Client: My target is ribosome-binding factor A from Bacteria candidate phyla, and my binder is a 63-residue, three-helix minibinder.

Target sequence: MRRERIASVIEREISNIVTREMKDPRLGFVTITEVRISPDLKEATVYFSSLEKPSENLRTLNRAKGYIRSTLAHRVRIKVIPQLEFKIDESYEKGKHLDELFKEISKGNQEE

Starting binder: DRELFMRFRRILSRYGLAFVMPLHRHNRRMLRELIADGAAEATIRQVRNFVDAAETVIREKLQ

A model of the two together, with the target as the first chain:
């Protein structure tokens, strides 16, 4: 219960920071979809969806994770602010990947 | 503005409802908060175009 509440607060605040305050032109449009907090509350995994350039957005977010954590620390009343790690939400990428595989199979099967 | 909407719509059309609907929900909430807080117009426009594109795609897929 406490861990779930912390995760919800962090998810909302990171969404605000990423959407409102990161002006890095290399960062495209991303949506924070889930935050998972370690049992000791010291680590947070932040999942995001990116419709375009997911690897580039992942690199940009991880490059900025210290800034994001520092900004988060000024916004929330949490005793210990967890270390952040960004990861791509694979559910959305799997759907896109499946569509790409169907296209590749169709092209490849034409040549026999 | 219209270019952004069409780009989001094109990309979102490749996904199923199970993936588009959560993204729409997250960003509709974000849009509501951005407007209420008077956020930068460029930020509101980007999120609004995403929400509008997602709603269009959802409507198309529910037919």
């Amino acid at each position: 219960m406490r861990r779930e509440r912390i995760a919800s607060v962090i998810e909302r605040e990171i969404s605000n920071i990423v959407t409102r305050e990161m002006k890095d032109p290399r960062l495209g449009f991303v949506t924070i979809t889930e935050v998972r907090i370690s049992p000791d509350l010291k680590e947070a995994t932040v999942y995001f969806s990116s419709l375009e350039k997911p690897s580039e957005n992942l690199r940009t977010l991880n490059r900025a994770k210290g800034y994001i954590r520092s900004t988060l620390a000024h916004r929330v009343r949490i005793k210990v602010i967890p270390q952040l790690e960004f990861k791509i939400d694979e559910s959305y990428e799997k759907g896109k990947h499946l569509d790409e595989l169907f296209k590749e199979i169709s092209k490849g099967n034409q040549e026999e | 503005d219209r270019e952004l909407f069409m780009r989001f719509r094109r990309i979102l059309s490749r996904y199923g409802l199970a993936f588009v609907m959560p993204l729409h929900r997250h960003n509709r909430r974000m849009l509501r908060e951005l407007i209420a807080d008077g956020a930068a117009e460029a930020t509101i426009r980007q999120v609004r175009n995403f929400v509008d594109a997602a709603e269009t795609v959802i409507r198309e897929k529910l037919q």

What is the site like?

Consultant: It spans a target helix carrying Arg12 and Arg20, a strand carrying Thr31 and Thr33, loops presenting Phe29, Leu51 and Glu52, and the stretch around Tyr92. All the structures and outcomes we discuss are computed, and none is measured. Each round makes replacements in the parent, the best binder so far, and only a variant that outranks it is carried forward.

Client: The first round changes asparagine 27 to arginine and phenylalanine 50 to leucine. What happens?

Consultant: Asn27, on binder helix 2, hydrogen-bonds to target Thr31 and touches Phe29; Phe50, on helix 3, contacts target Phe29 and Leu51. The variant ranks far lower, with no reliable pose. Arginine may be too long for that hydrogen bond, but either replacement could be responsible.

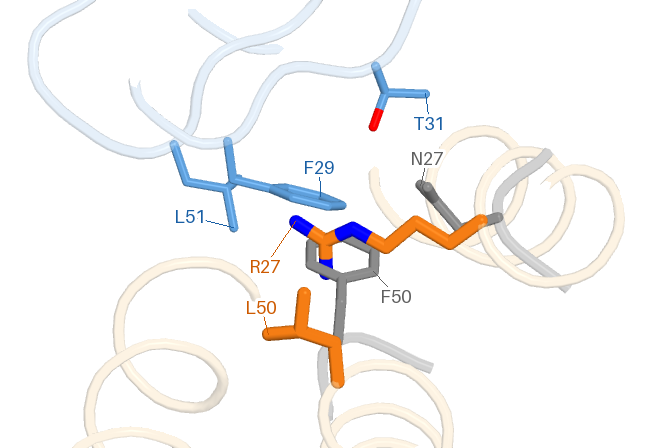
Asparagine 27 to arginine and phenylalanine 50 to leucine, overlaid on the parent's pose near target Phe29, Thr31 and Leu51, with old side chains gray, new ones orange and target residues blue. Here and below, any dashes link polar atoms that lie close in one sampled model; the text goes by what most predictions agree on, which may be fewer bonds.

Client: What about histidine 26 to isoleucine with leucine 34 to methionine?

Consultant: Both sit on helix 2, against target Thr31 and Arg20 respectively. Predicted affinity falls sharply. The binder has no trustworthy placement, so contacts cannot explain why.

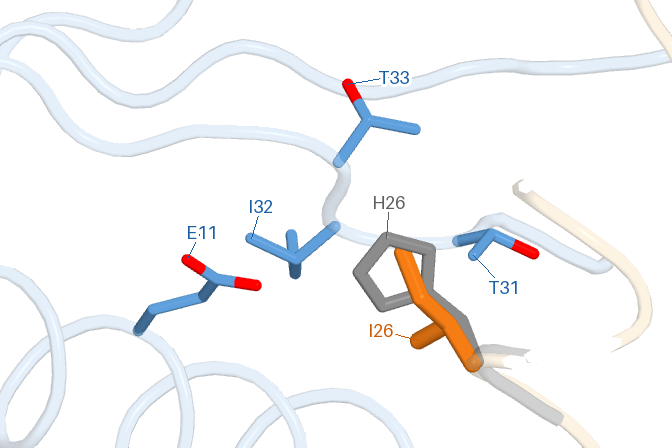
Histidine 26 to isoleucine, overlaid near target Thr31 and Thr33.

Client: And phenylalanine 19 to alanine with glutamate 33 to histidine?

Consultant: On helix 2, Phe19 rests against target Tyr92, and Glu33 forms a salt bridge with target Arg12. The pair is predicted to be strongly deleterious, leaving the pose uncertain. Losing an aromatic ring, a negative charge or both is the likely cost.

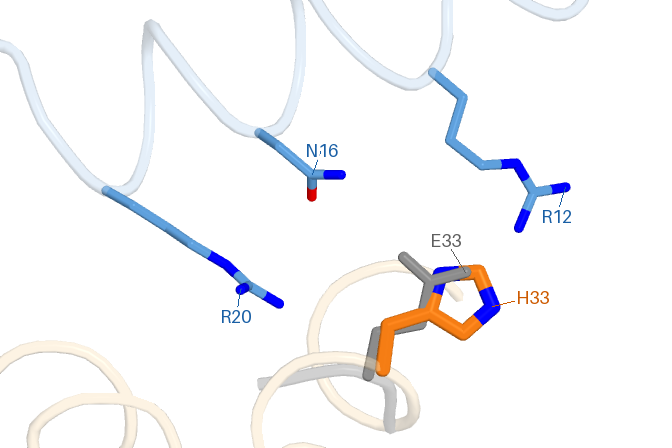
Glutamate 33 to histidine, overlaid near target Arg12, Asn16 and Arg20.

Client: How do arginine 7 to tyrosine and threonine 43 to leucine fare?

Consultant: Arg7, on helix 1, pairs with target Glu52, while Thr43, on helix 3, touches target Thr19. This ranks much worse, without a dependable pose. Tyrosine cannot keep the salt bridge, which may contribute.

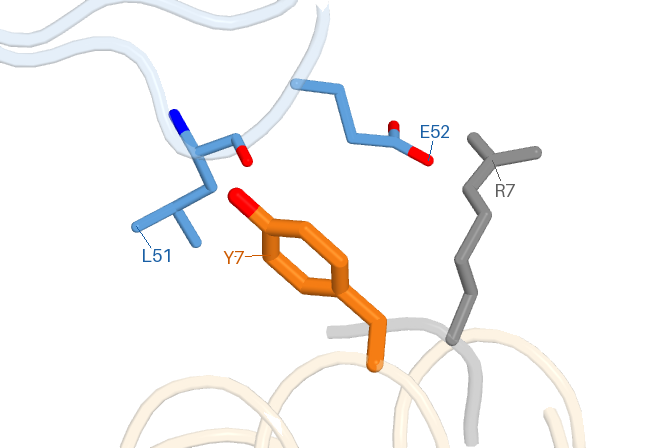
Arginine 7 to tyrosine, overlaid near target Leu51 and Glu52.

Client: Tyrosine 15 to glutamate, with asparagine 27 to phenylalanine?

Consultant: Tyr15, in the loop after helix 1, contacts target Tyr92 and Lys96; Asn27 bonds to target Thr31. The variant ranks far lower, and its placement is unresolved. Plausibly, glutamate gives up aromatic packing while phenylalanine forfeits the hydrogen bond.

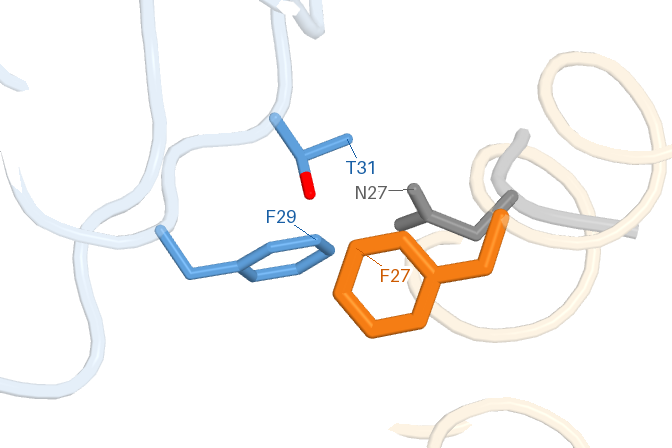
Asparagine 27 to phenylalanine, overlaid near target Phe29 and Thr31.

Client: What follows from leucine 12 to tyrosine and histidine 26 to valine?

Consultant: Leu12, on helix 1, meets target Leu51, and His26 meets target Thr31. Predicted affinity falls steeply, and no clear pose emerges. Tyrosine might crowd Leu51, though its effect cannot be separated from valine's.

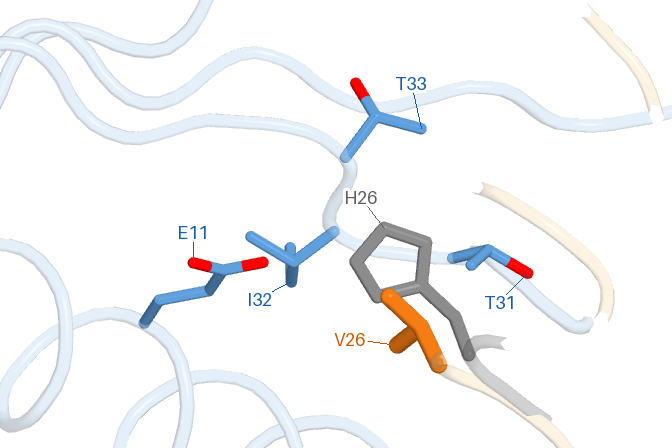
Histidine 26 to valine, near target Thr31 and Thr33.

Client: Suppose we change tyrosine 15 to arginine and glutamate 33 to histidine?

Consultant: That alters the ring beside target Tyr92 and Lys96, and the partner of target Arg12. It ranks far worse, with no credible pose. Making the binder more positive near two positive target residues may be unfavorable.

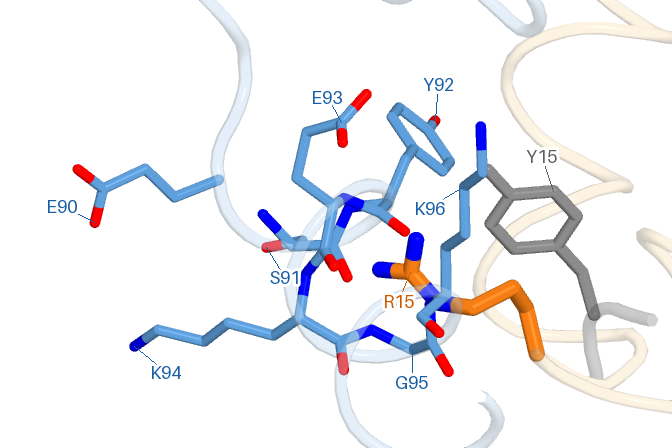
Tyrosine 15 to arginine, overlaid near target Tyr92 and Lys96.

Client: This round has arginine 14 to lysine, asparagine 27 to tyrosine and phenylalanine 50 to tyrosine.

Consultant: Arg14, on helix 1, has no stable target partner, whereas Asn27 and Phe50 both touch target Phe29. The set is predicted to be highly deleterious, and the pose is doubtful. A bulky ring at 27 may disrupt the bond to target Thr31.

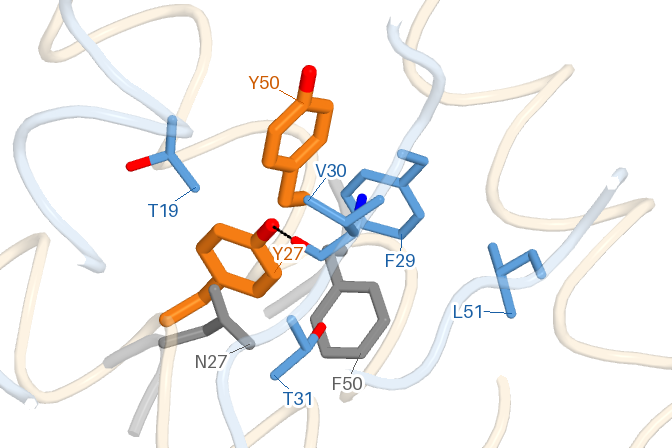
Asparagine 27 to tyrosine and phenylalanine 50 to tyrosine, near target Phe29, Thr31 and Leu51.

Client: What about phenylalanine 8 to arginine and arginine 14 to tyrosine?

Consultant: On helix 1, Phe8 touches target Phe29, while Arg14 lacks a lasting contact. This ranks better and becomes the parent. Arg8 reaches both Phe29 and Leu51 on the target, Tyr14 grazes target Asp99 and Lys103, and binder Ile11 loses target Glu52. Arginine's long chain may supply packing while bringing positive charge near Glu52, but neither replacement is tested alone.

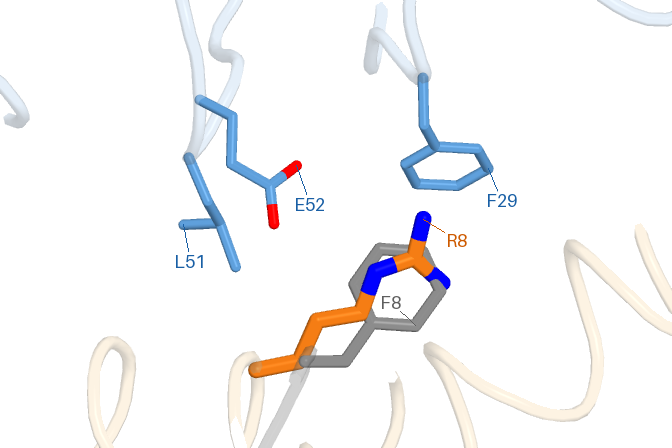
Phenylalanine 8 to arginine, near target Phe29, Leu51 and Glu52.

Client: And leucine 12 to glutamate with methionine 30 to leucine?

Consultant: Leu12 contacts target Leu51; Met30, on helix 2, lies against target Ser15, Asn16 and Thr19. Predicted affinity falls greatly, with no reliable placement. A charge beside Leu51 could be costly, and branched leucine may fit less well than flexible methionine.

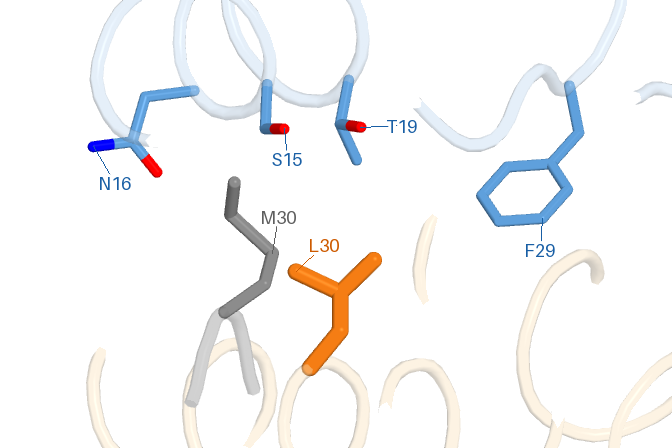
Methionine 30 to leucine, near target Ser15, Asn16 and Thr19.

Client: How about isoleucine 11 to phenylalanine, tyrosine 15 to tryptophan and histidine 26 to lysine?

Consultant: Ile11 touches target Leu51, Tyr15 touches target Tyr92 and Lys96, and His26 spans target Thr31 and Thr33. The variant ranks much lower and cannot be placed with confidence. The larger rings may not fit, though no contacts confirm that.

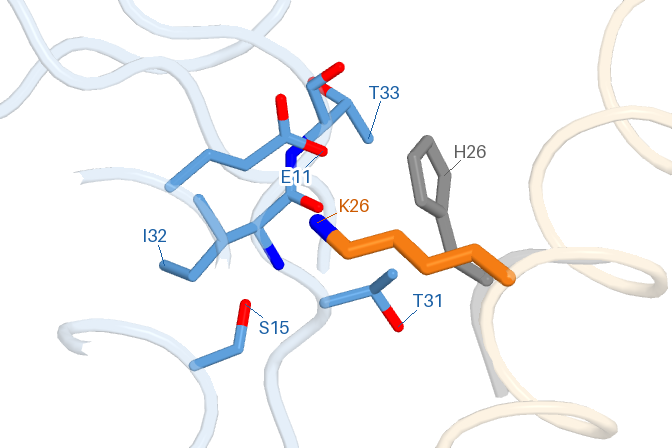
Histidine 26 to lysine, overlaid near target Glu11, Thr31 and Thr33.

Client: Tyrosine 14 to glutamine, phenylalanine 19 to tyrosine and phenylalanine 50 to isoleucine?

Consultant: Tyr14 brushes target Asp99 and Lys103, Phe19 meets target Tyr92, and Phe50 bridges target Phe29 and Leu51. This ranks far worse. Gln14 skims target Lys96, Tyr19 adds target Ser91, and Arg8 gains a salt bridge to target Glu52. However, Ile50 loses Leu51 and binder Leu23 loses target Ser49, so lost packing may outweigh the gains.

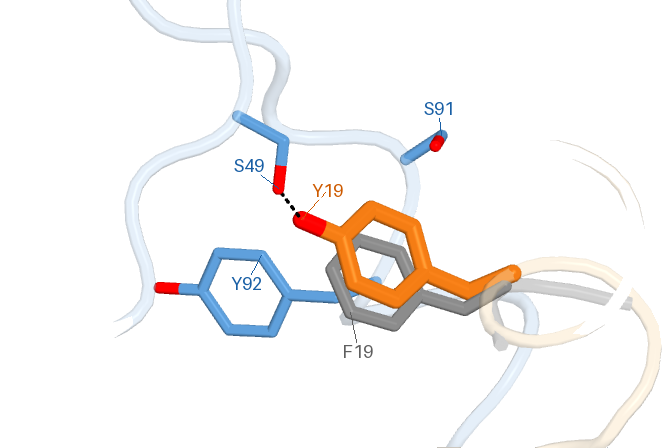
Phenylalanine 19 to tyrosine, with the parent overlaid, near target Ser49, Ser91 and Tyr92.

Client: What do isoleucine 11 to threonine and tyrosine 14 to glycine do?

Consultant: Ile11 sits against target Leu51, and Tyr14 only just reaches target Asp99 and Lys103. Predicted affinity rises, making this the parent. Thr11 keeps Leu51, while Gly14 has no consistent contact. Binder Arg8 forms a salt bridge with target Glu52 and Phe19 adds target Ser91, although His26 loses target Thr33. Smaller side chains may let helix 1 settle more comfortably.

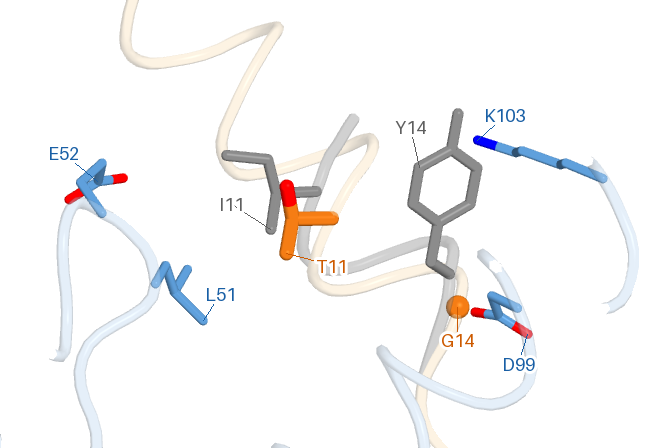
Tyrosine 14 to glycine and isoleucine 11 to threonine, near target Leu51, Glu52, Asp99 and Lys103.

Client: And tyrosine 15 to arginine with asparagine 27 to tyrosine?

Consultant: Tyr15 now contacts target Leu51 and Tyr92; Asn27 still engages target Phe29 and Thr31. The variant ranks far lower. The binder adopts a different pose in which neither new residue holds a contact, suggesting that one or both originals help position it.

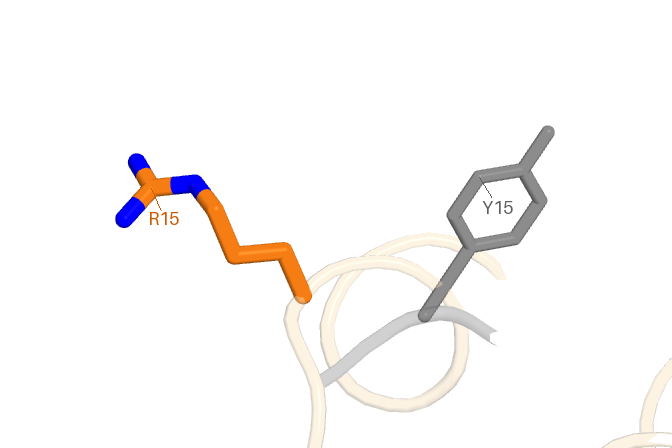
Tyrosine 15 to arginine, with the parent overlaid on the variant's pose.

Client: What about arginine 8 to tyrosine, phenylalanine 19 to threonine and histidine 26 to isoleucine?

Consultant: Arg8 contacts target Phe29, Leu51 and Glu52, Phe19 covers target Ser91 and Tyr92, and His26 touches target Thr31. The combination is predicted to be deleterious. Tyr8 keeps only Phe29 and Thr19 only Tyr92, while Ile26 adds target Thr33 and binder Arg7 takes over the salt bridge to Glu52. Reduced packing at 8 and 19 may explain the decline.

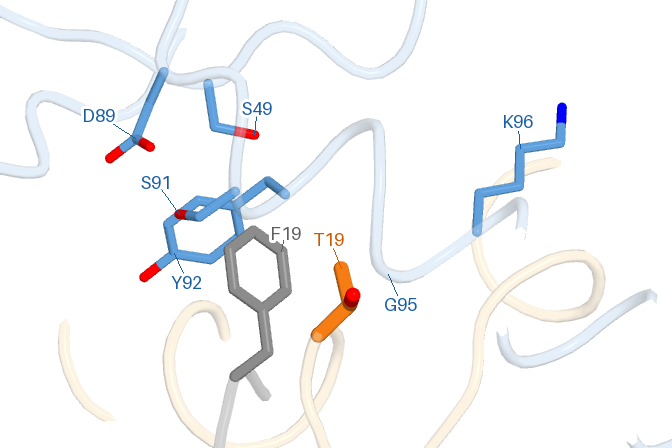
Phenylalanine 19 to threonine, near target Ser91 and Tyr92.

Client: Tyrosine 15 to valine, asparagine 27 to methionine and aspartate 37 to tryptophan?

Consultant: Tyr15 meets target Leu51 and Tyr92, Asn27 bonds to target Thr31, and Asp37, on helix 2, pairs with target Arg20. Predicted affinity falls sharply, and the pose is unclear. Giving up a ring, a hydrogen bond and a salt bridge together probably costs too much.

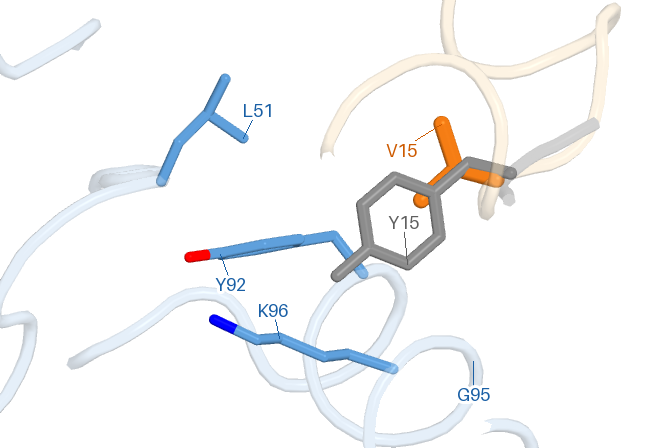
Tyrosine 15 to valine, overlaid near target Leu51 and Tyr92.

Client: How does leucine 4 to valine fare with tyrosine 15 to arginine?

Consultant: Leu4, on helix 1, merely grazes target Glu52, while Tyr15 lies against target Leu51 and Tyr92. This ranks much worse, without a dependable pose. Losing Tyr15 is the likelier cause, since every variant replacing it ranks far lower, though always with other replacements.

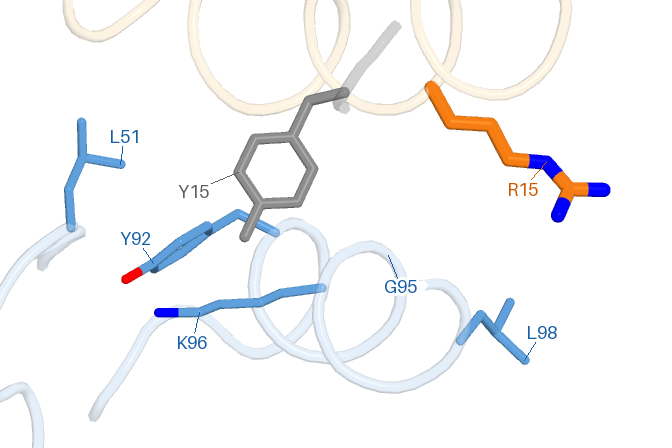
Tyrosine 15 to arginine, overlaid near target Leu51, Tyr92 and Lys96.

Client: What about glycine 16 to serine, proline 22 to lysine and histidine 26 to isoleucine?

Consultant: Gly16 in the loop and Pro22 on helix 2 have no regular target partners; His26 touches target Thr31. The set is predicted to be beneficial and becomes the parent. Ser16 makes a backbone-to-backbone hydrogen bond with target Tyr92, bonds to the backbone of Lys94, and touches Gly95 and Lys96. Lys22 bonds to the backbone of target Thr33, and Ile26 covers Thr31 and Thr33. Binder Phe19 adds target Ser49 and Asp89. The new hydrogen bonds plausibly help, but credit cannot be divided, and Ile26 also appears in two lower-ranking variants.

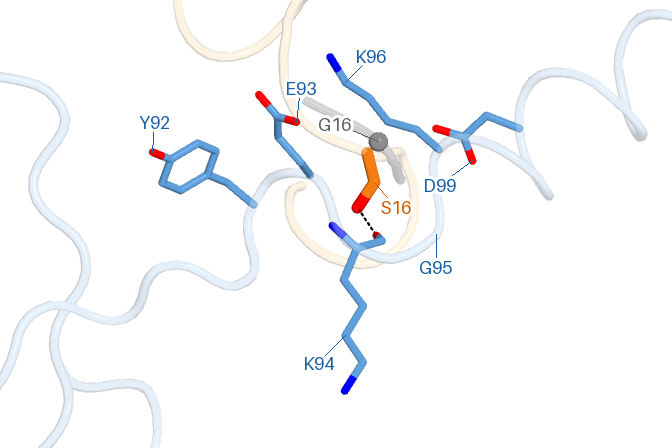
Glycine 16 to serine, with the parent overlaid, near target Tyr92, Lys94, Gly95 and Lys96.

Client: And alanine 42 to glutamate with asparagine 49 to aspartate?

Consultant: Both lie on helix 3 without sustained target contact. The pair is predicted to be neutral, so the parent stays. Neither new residue engages the target, which probably explains the tolerance.

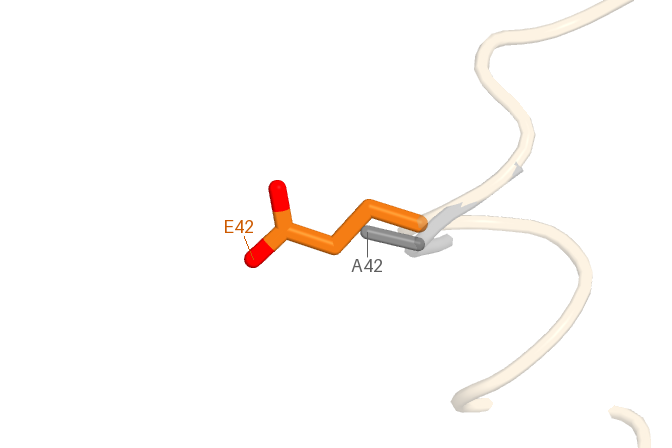
Alanine 42 to glutamate on the binder.

Client: Which design ranks highest overall?

Consultant: The one carrying Arg8, Thr11, Gly14, Ser16, Lys22 and Ile26. It ranks far better than the start, with a confidently predicted interface.

Its sequence: DRELFMRRRRTLSGYSLAFVMKLHRINRRMLRELIADGAAEATIRQVRNFVDAAETVIREKLQ

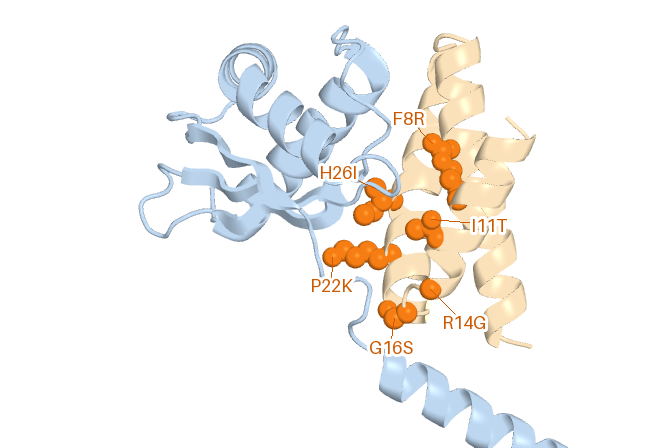
The whole final complex, with the target pale blue, the binder pale orange and side chains differing from the start as orange spheres.

Client: So what does this target want from a binder?

Consultant: The predictions favor nonpolar packing on target Phe29 and Leu51, supplied by binder Phe50 and Leu12, with Arg8 touching Leu51 and pairing with target Glu52. Around target Tyr92, they favor tyrosine at binder position 15, phenylalanine at 19 and a small hydrogen-bonding residue at 16. Along the target strand, they favor the compact amide of binder Asn27, packing from Leu23 and Ile26, and a hydrogen-bond donor at 22. Against the target helix, they favor flexible Met30, plus acidic side chains at 33 and 37 facing target Arg12 and Arg20.

Because replacements always come in groups, these individual preferences are inferences. With that caution, the predictions favor keeping positions 11 and 14 small, and avoiding larger residues at 27, replacements of Tyr15 or Leu12, smaller side chains at 19 or 50, and loss of the negative charges at 33 and 37.